Binding to L-2,4-diaminobutyric acid acetyltransferase from Bacillales poses a problem of mixed chemistry. The site spans strands, loops and helices, with nonpolar side chains lying among polar and charged ones, and any group stripped of water needs something in return. Here the binder is a 66-residue miniprotein. All the complexes are computer models, and the binding outcomes are predictions drawn from them.

Target sequence: MAVDTGTEVVYRRPEARDGTRVWELIRDTGSLDLNSPYCYMLLGDYFNDTCMIAEHEGDIVGFISAFRSPRNPETLFVWQVAVASSHRRQGIAKAMLTGLMNQKACHGVRFIETTVSPSNMASRRLFLGYAEEKSIPSTVTVGYGAEMFPDGTTHEDEPLFVIGPFFNDI

Starting binder: MTPEEAVKKALELYAELYKEKYGEDFKVEGYNIPRSHMYALARFMDNIKYRPLDEAIELFKKEFEK

A model of the two together, with the target as the first chain:
Amino acid sequence: MAVDTGTEVVYRRPEARDGTRVWELIRDTGSLDLNSPYCYMLLGDYFNDTCMIAEHEGDIVGFISAFRSPRNPETLFVWQVAVASSHRRQGIAKAMLTGLMNQKACHGVRFIETTVSPSNMASRRLFLGYAEEKSIPSTVTVGYGAEMFPDGTTHEDEPLFVIGPFFNDI
Amino acid sequence: MTPEEAVKKALELYAELYKEKYGEDFKVEGYNIPRSHMYALARFMDNIKYRPLDEAIELFKKEFEK
């Protein structure tokens, strides 16, 4: 009677109570800037309609955070994209980005902006692949140089990737 | 006009204005579009939905020159 159908990844908005588990996901990547757990609680509370969680068997296995630029609401800035090492190369990052862009809160977006450090090839492939698949132009411009970060740190440059213009009328 | 045609038109117009103002060919890849021009492009995309094309072009040109 029972059929082995496997367990699918579920995509949903974060809530404040997800903050610690999202923090642990980001920490465990080892490559992303780790904010306080409080930051991820606030994202789940105040920005949840422009963020997305991937969940598998009750575990948080992916997270994407973004917000509409307050100065330029036609721009969606994507802050962090993380996928658990155990779940990589399964299309989860792409599914989160696609799902995010289909949210009502992203209606009328004309540009996606994100910073991608030179060593982060996975994020580069994600965003450039998204642009290429949809025939959306993309450029790279000055973002935040390493010299802007605190003395005594070895932070990479954060060049700004700009994807657009495009229509996202939902 | 389709969304893809509108994007192509916007970039063609931008490239023409860029060449006129700076004397150089605009390269989509490898060039930085100033943020003010990005916002002008977004506004042009919105304007062509609700205005005659000639009017949208004129508004864009004014923003480009700022």
């Amino acid at each position: 009677m029972a059929v082995d159908t496997g367990t699918e990844v579920v995509y949903r908005r974060p809530e404040a109570r997800d903050g610690t588990r999202v923090w642990e996901l980001i920490r465990d990547t080892g490559s992303l800037d780790l904010n306080s757990p409080y930051c991820y609680m606030l994202l789940g509370d105040y920005f949840n309609d422009t963020c997305m969680i991937a969940e598998h068997e009750g575990d948080i296995v992916g997270f994407i955070s973004a917000f509409r630029s307050p100065r330029n609401p036609e721009t969606l800035f994507v802050w962090q994209v993380a996928v658990a090492s155990s779940h990589r190369r399964q299309g989860i990052a792409k599914a989160m980005l696609t799902g995010l862009m289909n949210q009502k809160a992203c209606h009328g977006v004309r540009f996606i902006e994100t910073t991608v450090s030179p060593s982060n090839m996975a994020s580069r492939r994600l965003f450039l692949g998204y642009a290429e698949e949809k025939s959306i132009p993309s450029t790279v411009t000055v973002g935040y140089g390493a010299e802007m970060f605190p003395d005594g740190t070895t932070h990479e440059d954060e060049p700004l990737f700009v994807i657009g213009p495009f229509f996202n009328d939902i | 006009m389709t969304p893809e045609e509108a994007v192509k038109k916007a970039l063609e117009l931008y490239a023409e204005l860029y060449k006129e103002k700076y004397g150089e060919d605009f390269k989509v890849e490898g060039y930085n579009i100033p943020r003010s021009h990005m916002y002008a492009l977004a506004r042009f995309m919105d304007n062509i939905k609700y205005r005659p094309l000639d009017e949208a072009i004129e508004l864009f040109k004014k923003e480009f020159e700022k």

Each round is compared with the reference, the best design so far. Initially that is the starting binder, which has no reliable docked position.

## Round 1: position 32

Our model estimates that p.Asn32Tyr diminishes binding. An aromatic ring replaces a small amide in the binder's loop, but neither version docks convincingly, so contacts cannot explain the drop.

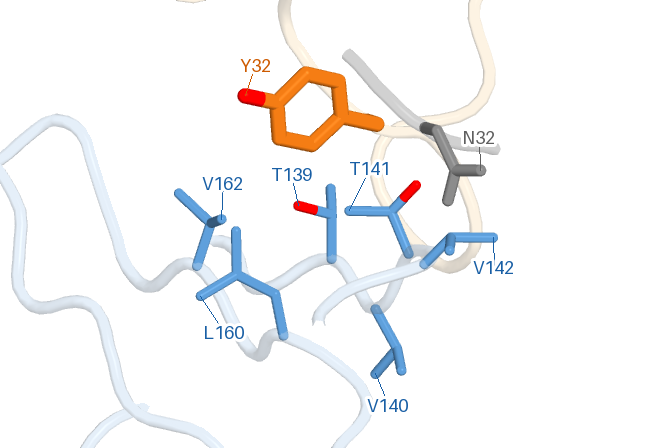
The p.Asn32Tyr site near target Thr139, Val140 and Thr141, with the old side chain gray, the new one orange and target residues blue. Here and below, any dashes link polar atoms that lie close in one sampled model; a bond that most other predictions lack is treated as absent in the text.

## Round 2: positions 38 and 49

In this binder, p.Met38Val with p.Lys49Trp reduces predicted binding. Helix 2 gains a shorter, branched side chain and trades a charge for a bulky ring. Placement remains uncertain, and neither substitution can be singled out.

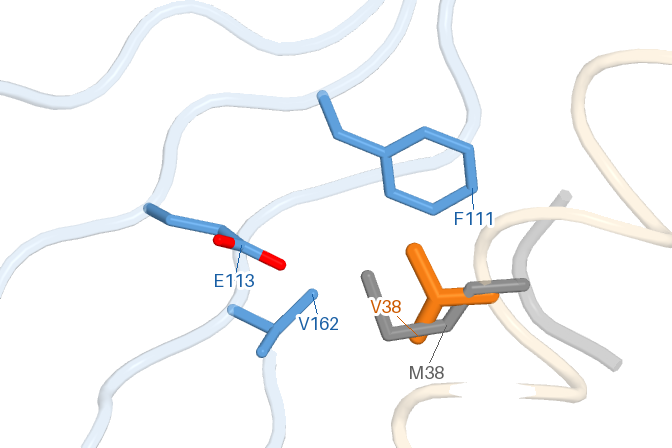
The p.Met38Val site with target Phe111, Glu113 and Val162.

## Round 3: position 45

The p.Met45Lys variant is predicted to engage the target less strongly than the reference. It puts a charge at a nonpolar position in helix 2, with no dependable pose to show why that hurts.

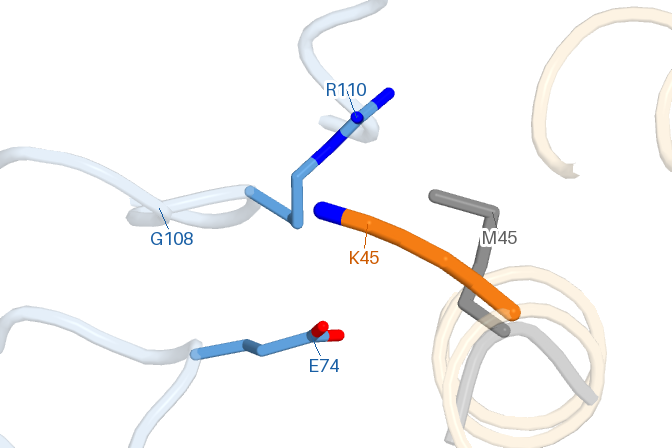
The p.Met45Lys site with target Glu74, Gly108 and Arg110, the old binder overlaid on the new pose.

## Round 4: positions 31 and 38

With p.Tyr31Leu and p.Met38Leu in place, predicted binding is far stronger, and the pair becomes the new reference.

A well-defined pose appears. In the binder's loop, Leu31 packs against target Leu128, Ser138, Thr139 and Val140, and hydrogen-bonds to Thr139 through the backbone. From helix 2, Leu38 covers target Pro137, Ser138, Thr139, Val162 and Pro165. Compact, nonpolar leucine plausibly fits these patches better than a broad phenol or a flexible methionine, though the credit cannot be divided.

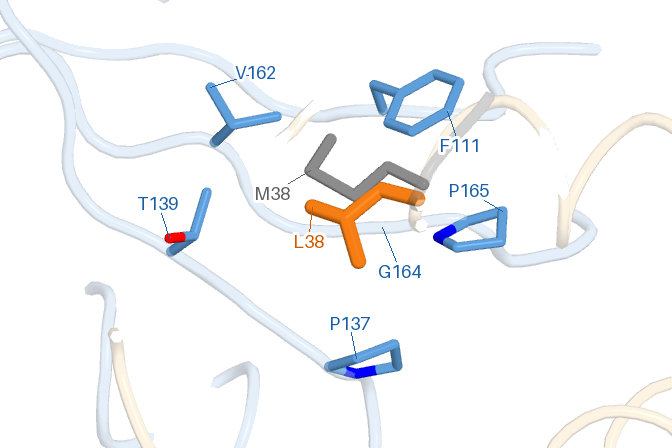
The p.Met38Leu site with target Pro137, Thr139, Val162 and Pro165, the old binder overlaid on the new pose.

## Round 5: positions 33 and 38

Computed affinity after p.Ile33Ser and p.Leu38Val stands far below that of the reference, and the pose becomes unreliable. Binder Ile33 makes a backbone hydrogen bond to target Thr139. Serine could keep that bond but might loosen the loop, while valine may fall short of the patch Leu38 covers.

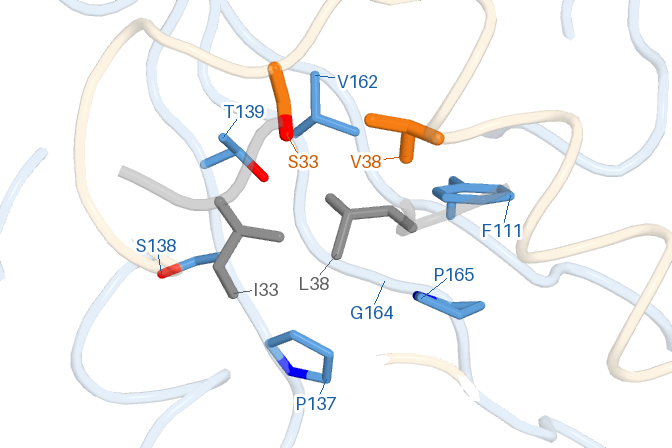
The p.Leu38Val and p.Ile33Ser sites with target Pro137, Thr139, Val162 and Pro165.

## Round 6: position 45

Our model estimates that p.Met45Val sharply diminishes binding. Binder Met45 rests on target Pro165 and Phe167, and with valine there is no clear docking. Lysine also fared worse here, which suggests a need for both reach and nonpolar character.

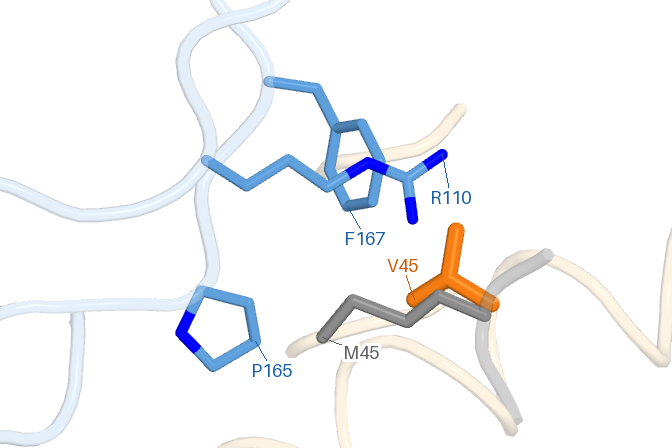
The p.Met45Val site with target Arg110, Pro165 and Phe167.

## Round 7: position 35

In this binder, p.Arg35Met reduces predicted binding. Arg35, in helix 2, forms a salt bridge with target Glu113 and packs against Val162. Methionine keeps the packing but loses the bridge, so the charge pair probably accounts for the difference.

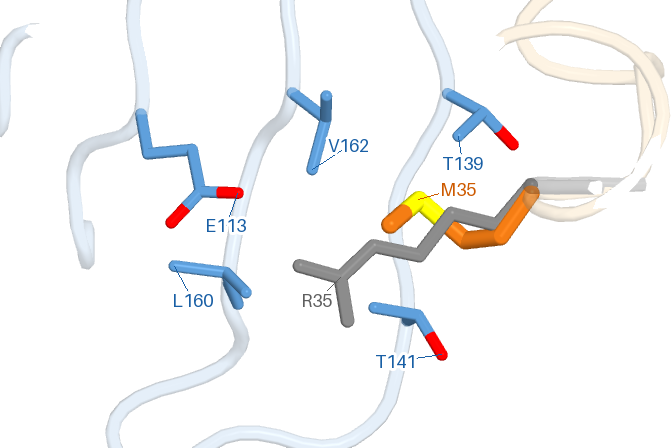
The p.Arg35Met site with target Glu113 and Val162.

## Round 8: positions 11, 38 and 46

The variant carrying p.Leu11Val, p.Leu38Ile and p.Asp46Asn is predicted to engage the target far less strongly, with no settled pose. In the reference, Leu11 of helix 1 and Leu38 both touch target Pro137, while Asp46 of helix 2 pairs with target Arg110. Altered branching, the neutralized charge or both could be responsible.

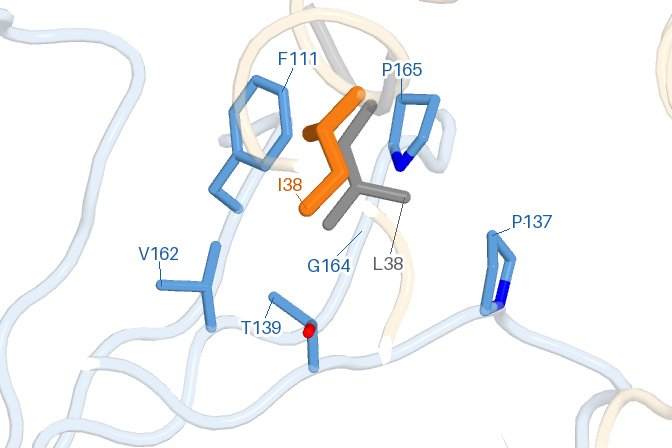
The p.Leu38Ile site with target Pro137, Val162 and Pro165, the variant overlaid on the earlier pose.

## Round 9: positions 31 and 41

With p.Leu31Val and p.Leu41Tyr in place, modelled binding is much weaker and placement is uncertain. Valine may not span target Leu128 and Val140 as Leu31 does. Tyrosine may be too large where Leu41, in helix 2, meets target Pro165.

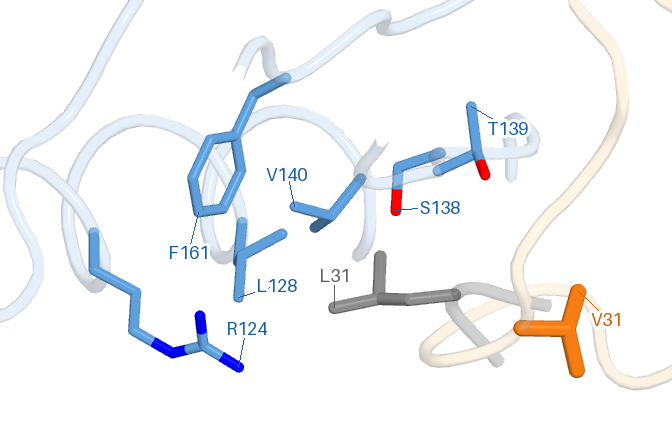
The p.Leu31Val site with target Leu128, Ser138, Thr139 and Val140.

## Round 10: positions 28, 31 and 33

Predicted affinity after p.Val28Ile, p.Leu31Met and p.Ile33Leu stands far below that of the reference. Binder Val28 normally lies against target Ser135, Ile136 and Pro137, with Leu31 and Ile33 continuing the contact along the adjoining strand. All three replacements stay nonpolar, yet the defined pose disappears, hinting that this loop depends on precise shape.

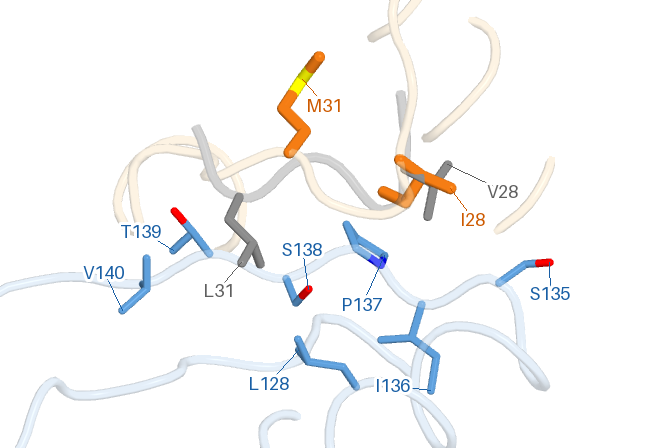
The p.Leu31Met and p.Val28Ile sites with target Leu128 and Ser135 through Val140, the variant overlaid on the earlier pose.

## Round 11: positions 3 and 39

Our model estimates that p.Pro3Ile with p.Tyr39Pro greatly diminishes binding, leaving no trustworthy pose. Binder Pro3 touches target Phe167, and Tyr39 lies against target Phe111. A proline within helix 2 removes that ring and a backbone hydrogen-bond donor, making it the likelier culprit, though it is not tested alone.

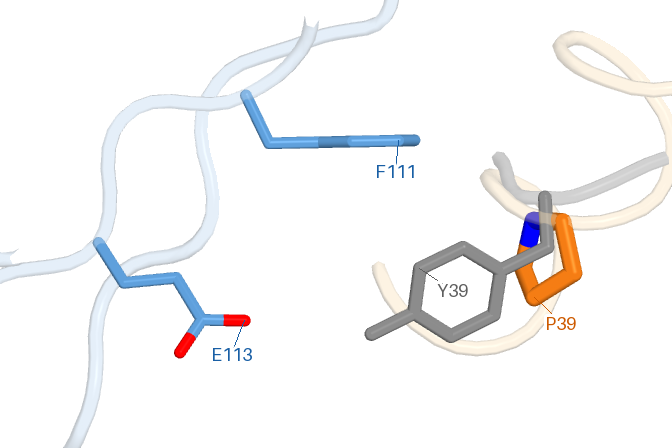
The p.Tyr39Pro site with target Phe111 and Glu113, the variant overlaid on the earlier pose.

## Round 12: positions 28 and 46

In this binder, p.Val28Gln with p.Asp46Glu strongly reduces predicted binding, and docking becomes ambiguous. Glutamine brings a polar amide to the contact with target Ile136 and Pro137. Glutamate keeps its charge, but the extra carbon might misalign the bridge to target Arg110.

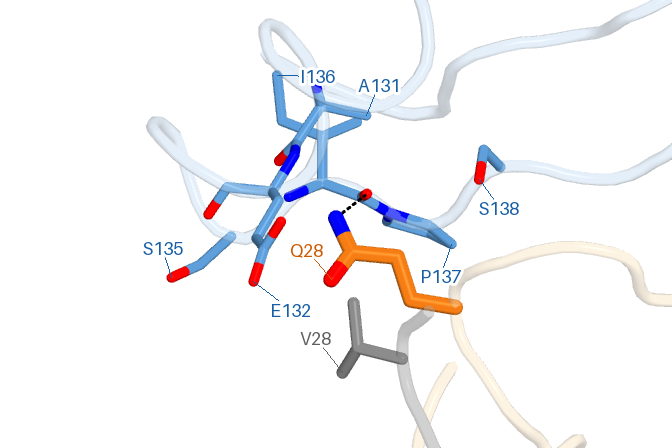
The p.Val28Gln site with target Ser135, Ile136 and Pro137.

## Round 13: positions 39 and 49

The p.Tyr39Lys and p.Lys49Gln variant is predicted to engage the target far less strongly, without a clear pose. Binder Lys49 only grazes target Phe167, so losing the Tyr39 ring against target Phe111 seems the more probable cause.

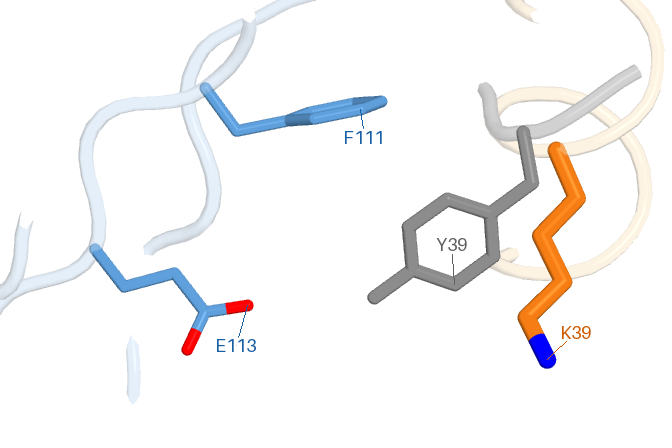
The p.Tyr39Lys site with target Phe111 and Glu113, the variant overlaid on the earlier pose.

## Round 14: position 28

With p.Val28Pro in place, predicted binding is weaker than for the reference. Proline keeps contact with target Pro137 and adds a hydrogen bond between its backbone and that of Ser138, but gives up packing on Ser135 and Ile136. The new bond apparently does not cover the loss.

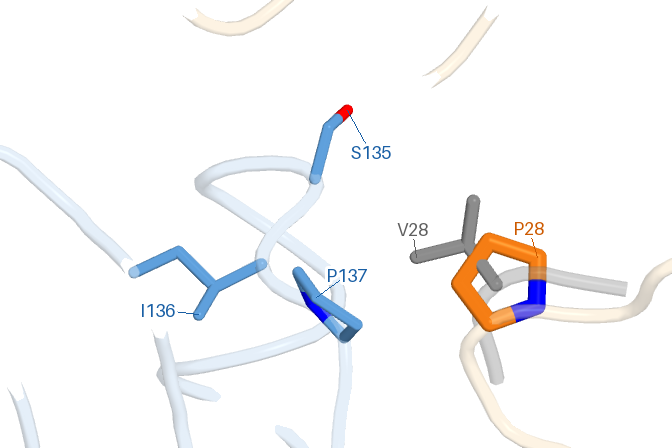
The p.Val28Pro site with target Ser135, Ile136 and Pro137.

## Round 15: position 7

Computed affinity after p.Val7Gln stands above that of the reference, so the substitution is kept. Val7, in helix 1, packs against target Phe167, whereas glutamine hydrogen-bonds to the backbone of target Ser135. Its longer, polar side chain seems to reach a partner that valine cannot use.

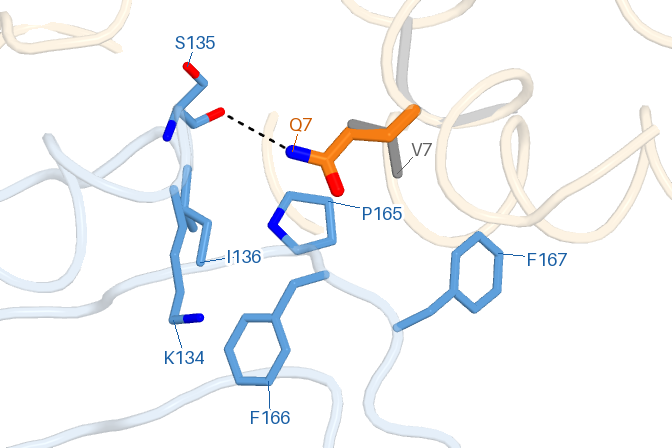
The p.Val7Gln site with target Ser135, Phe166 and Phe167.

## Round 16: positions 3, 30 and 41

Our model estimates that p.Pro3Glu, p.Gly30Asn and p.Leu41Ile together boost binding, and all three are kept. Glu3 and Ile41 retain their predecessors' contacts with target Phe167 and Pro165, respectively. In the loop, Asn30 brushes target Ser138, where glycine had no consistent partner.

Other binder residues shift too. Leu31 gains a backbone-to-backbone hydrogen bond with target Val140 and loses its packing on Thr139. Gln7 trades its Ser135 bond for packing on Phe166, and Leu38 touches Ser138 while leaving Pro165. A subtle reseating may explain the gain, but no single substitution can claim it.

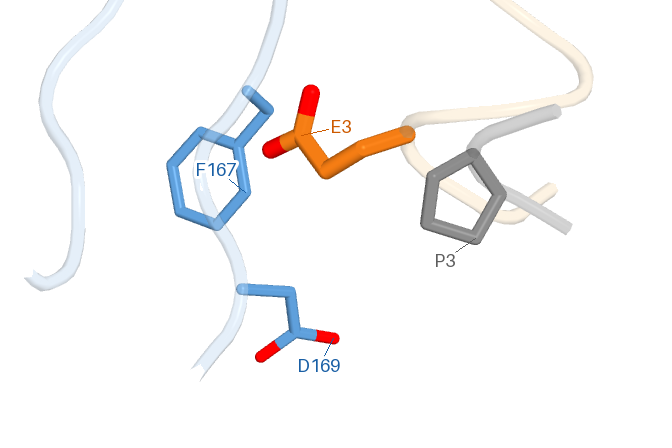
The p.Pro3Glu site with target Phe167 and Asp169.

## What this target wants

The best design comes from round 16, combining the substitutions of rounds 4, 15 and 16. It has a confidently modelled interface and is predicted to bind far better than the start.

Final binder: MTEEEAQKKALELYAELYKEKYGEDFKVENLNIPRSHLYAIARFMDNIKYRPLDEAIELFKKEFEK

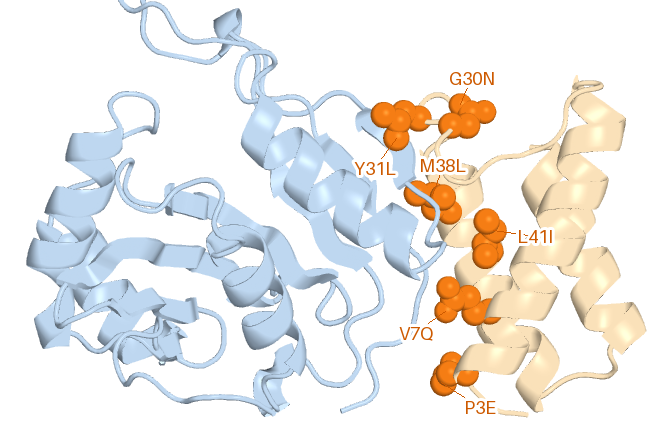
The final complex, with the target pale blue, the binder pale orange and side chains that differ from the start as orange spheres.

The predictions favor a closely fitted nonpolar core, with binder Leu31 on target Leu128 and Val140, and Leu38 on Pro137 and Val162. Binder Leu11 and Val28 also meet Pro137, while Ile41, Ala42 and the long Met45 gather around Pro165. An aromatic ring at binder position 39 appears to suit target Phe111, although it was never changed alone.

Among polar contacts, the models favor backbone bonds from binder positions 31 and 33 to the target's Thr139 and Val140 strand, and a positive Arg35 facing target Glu113. Binder Asp46 pairs with target Arg110, with less direct evidence for its value. Glutamine is preferred to valine at binder position 7, though its contacts vary.

The clearest things to avoid, by these predictions, are valine or lysine at binder position 45, proline at 28 and loss of the charge at 35. Even conservative swaps at 31 and 38 deserve caution, since every combination that replaced either leucine fared far worse.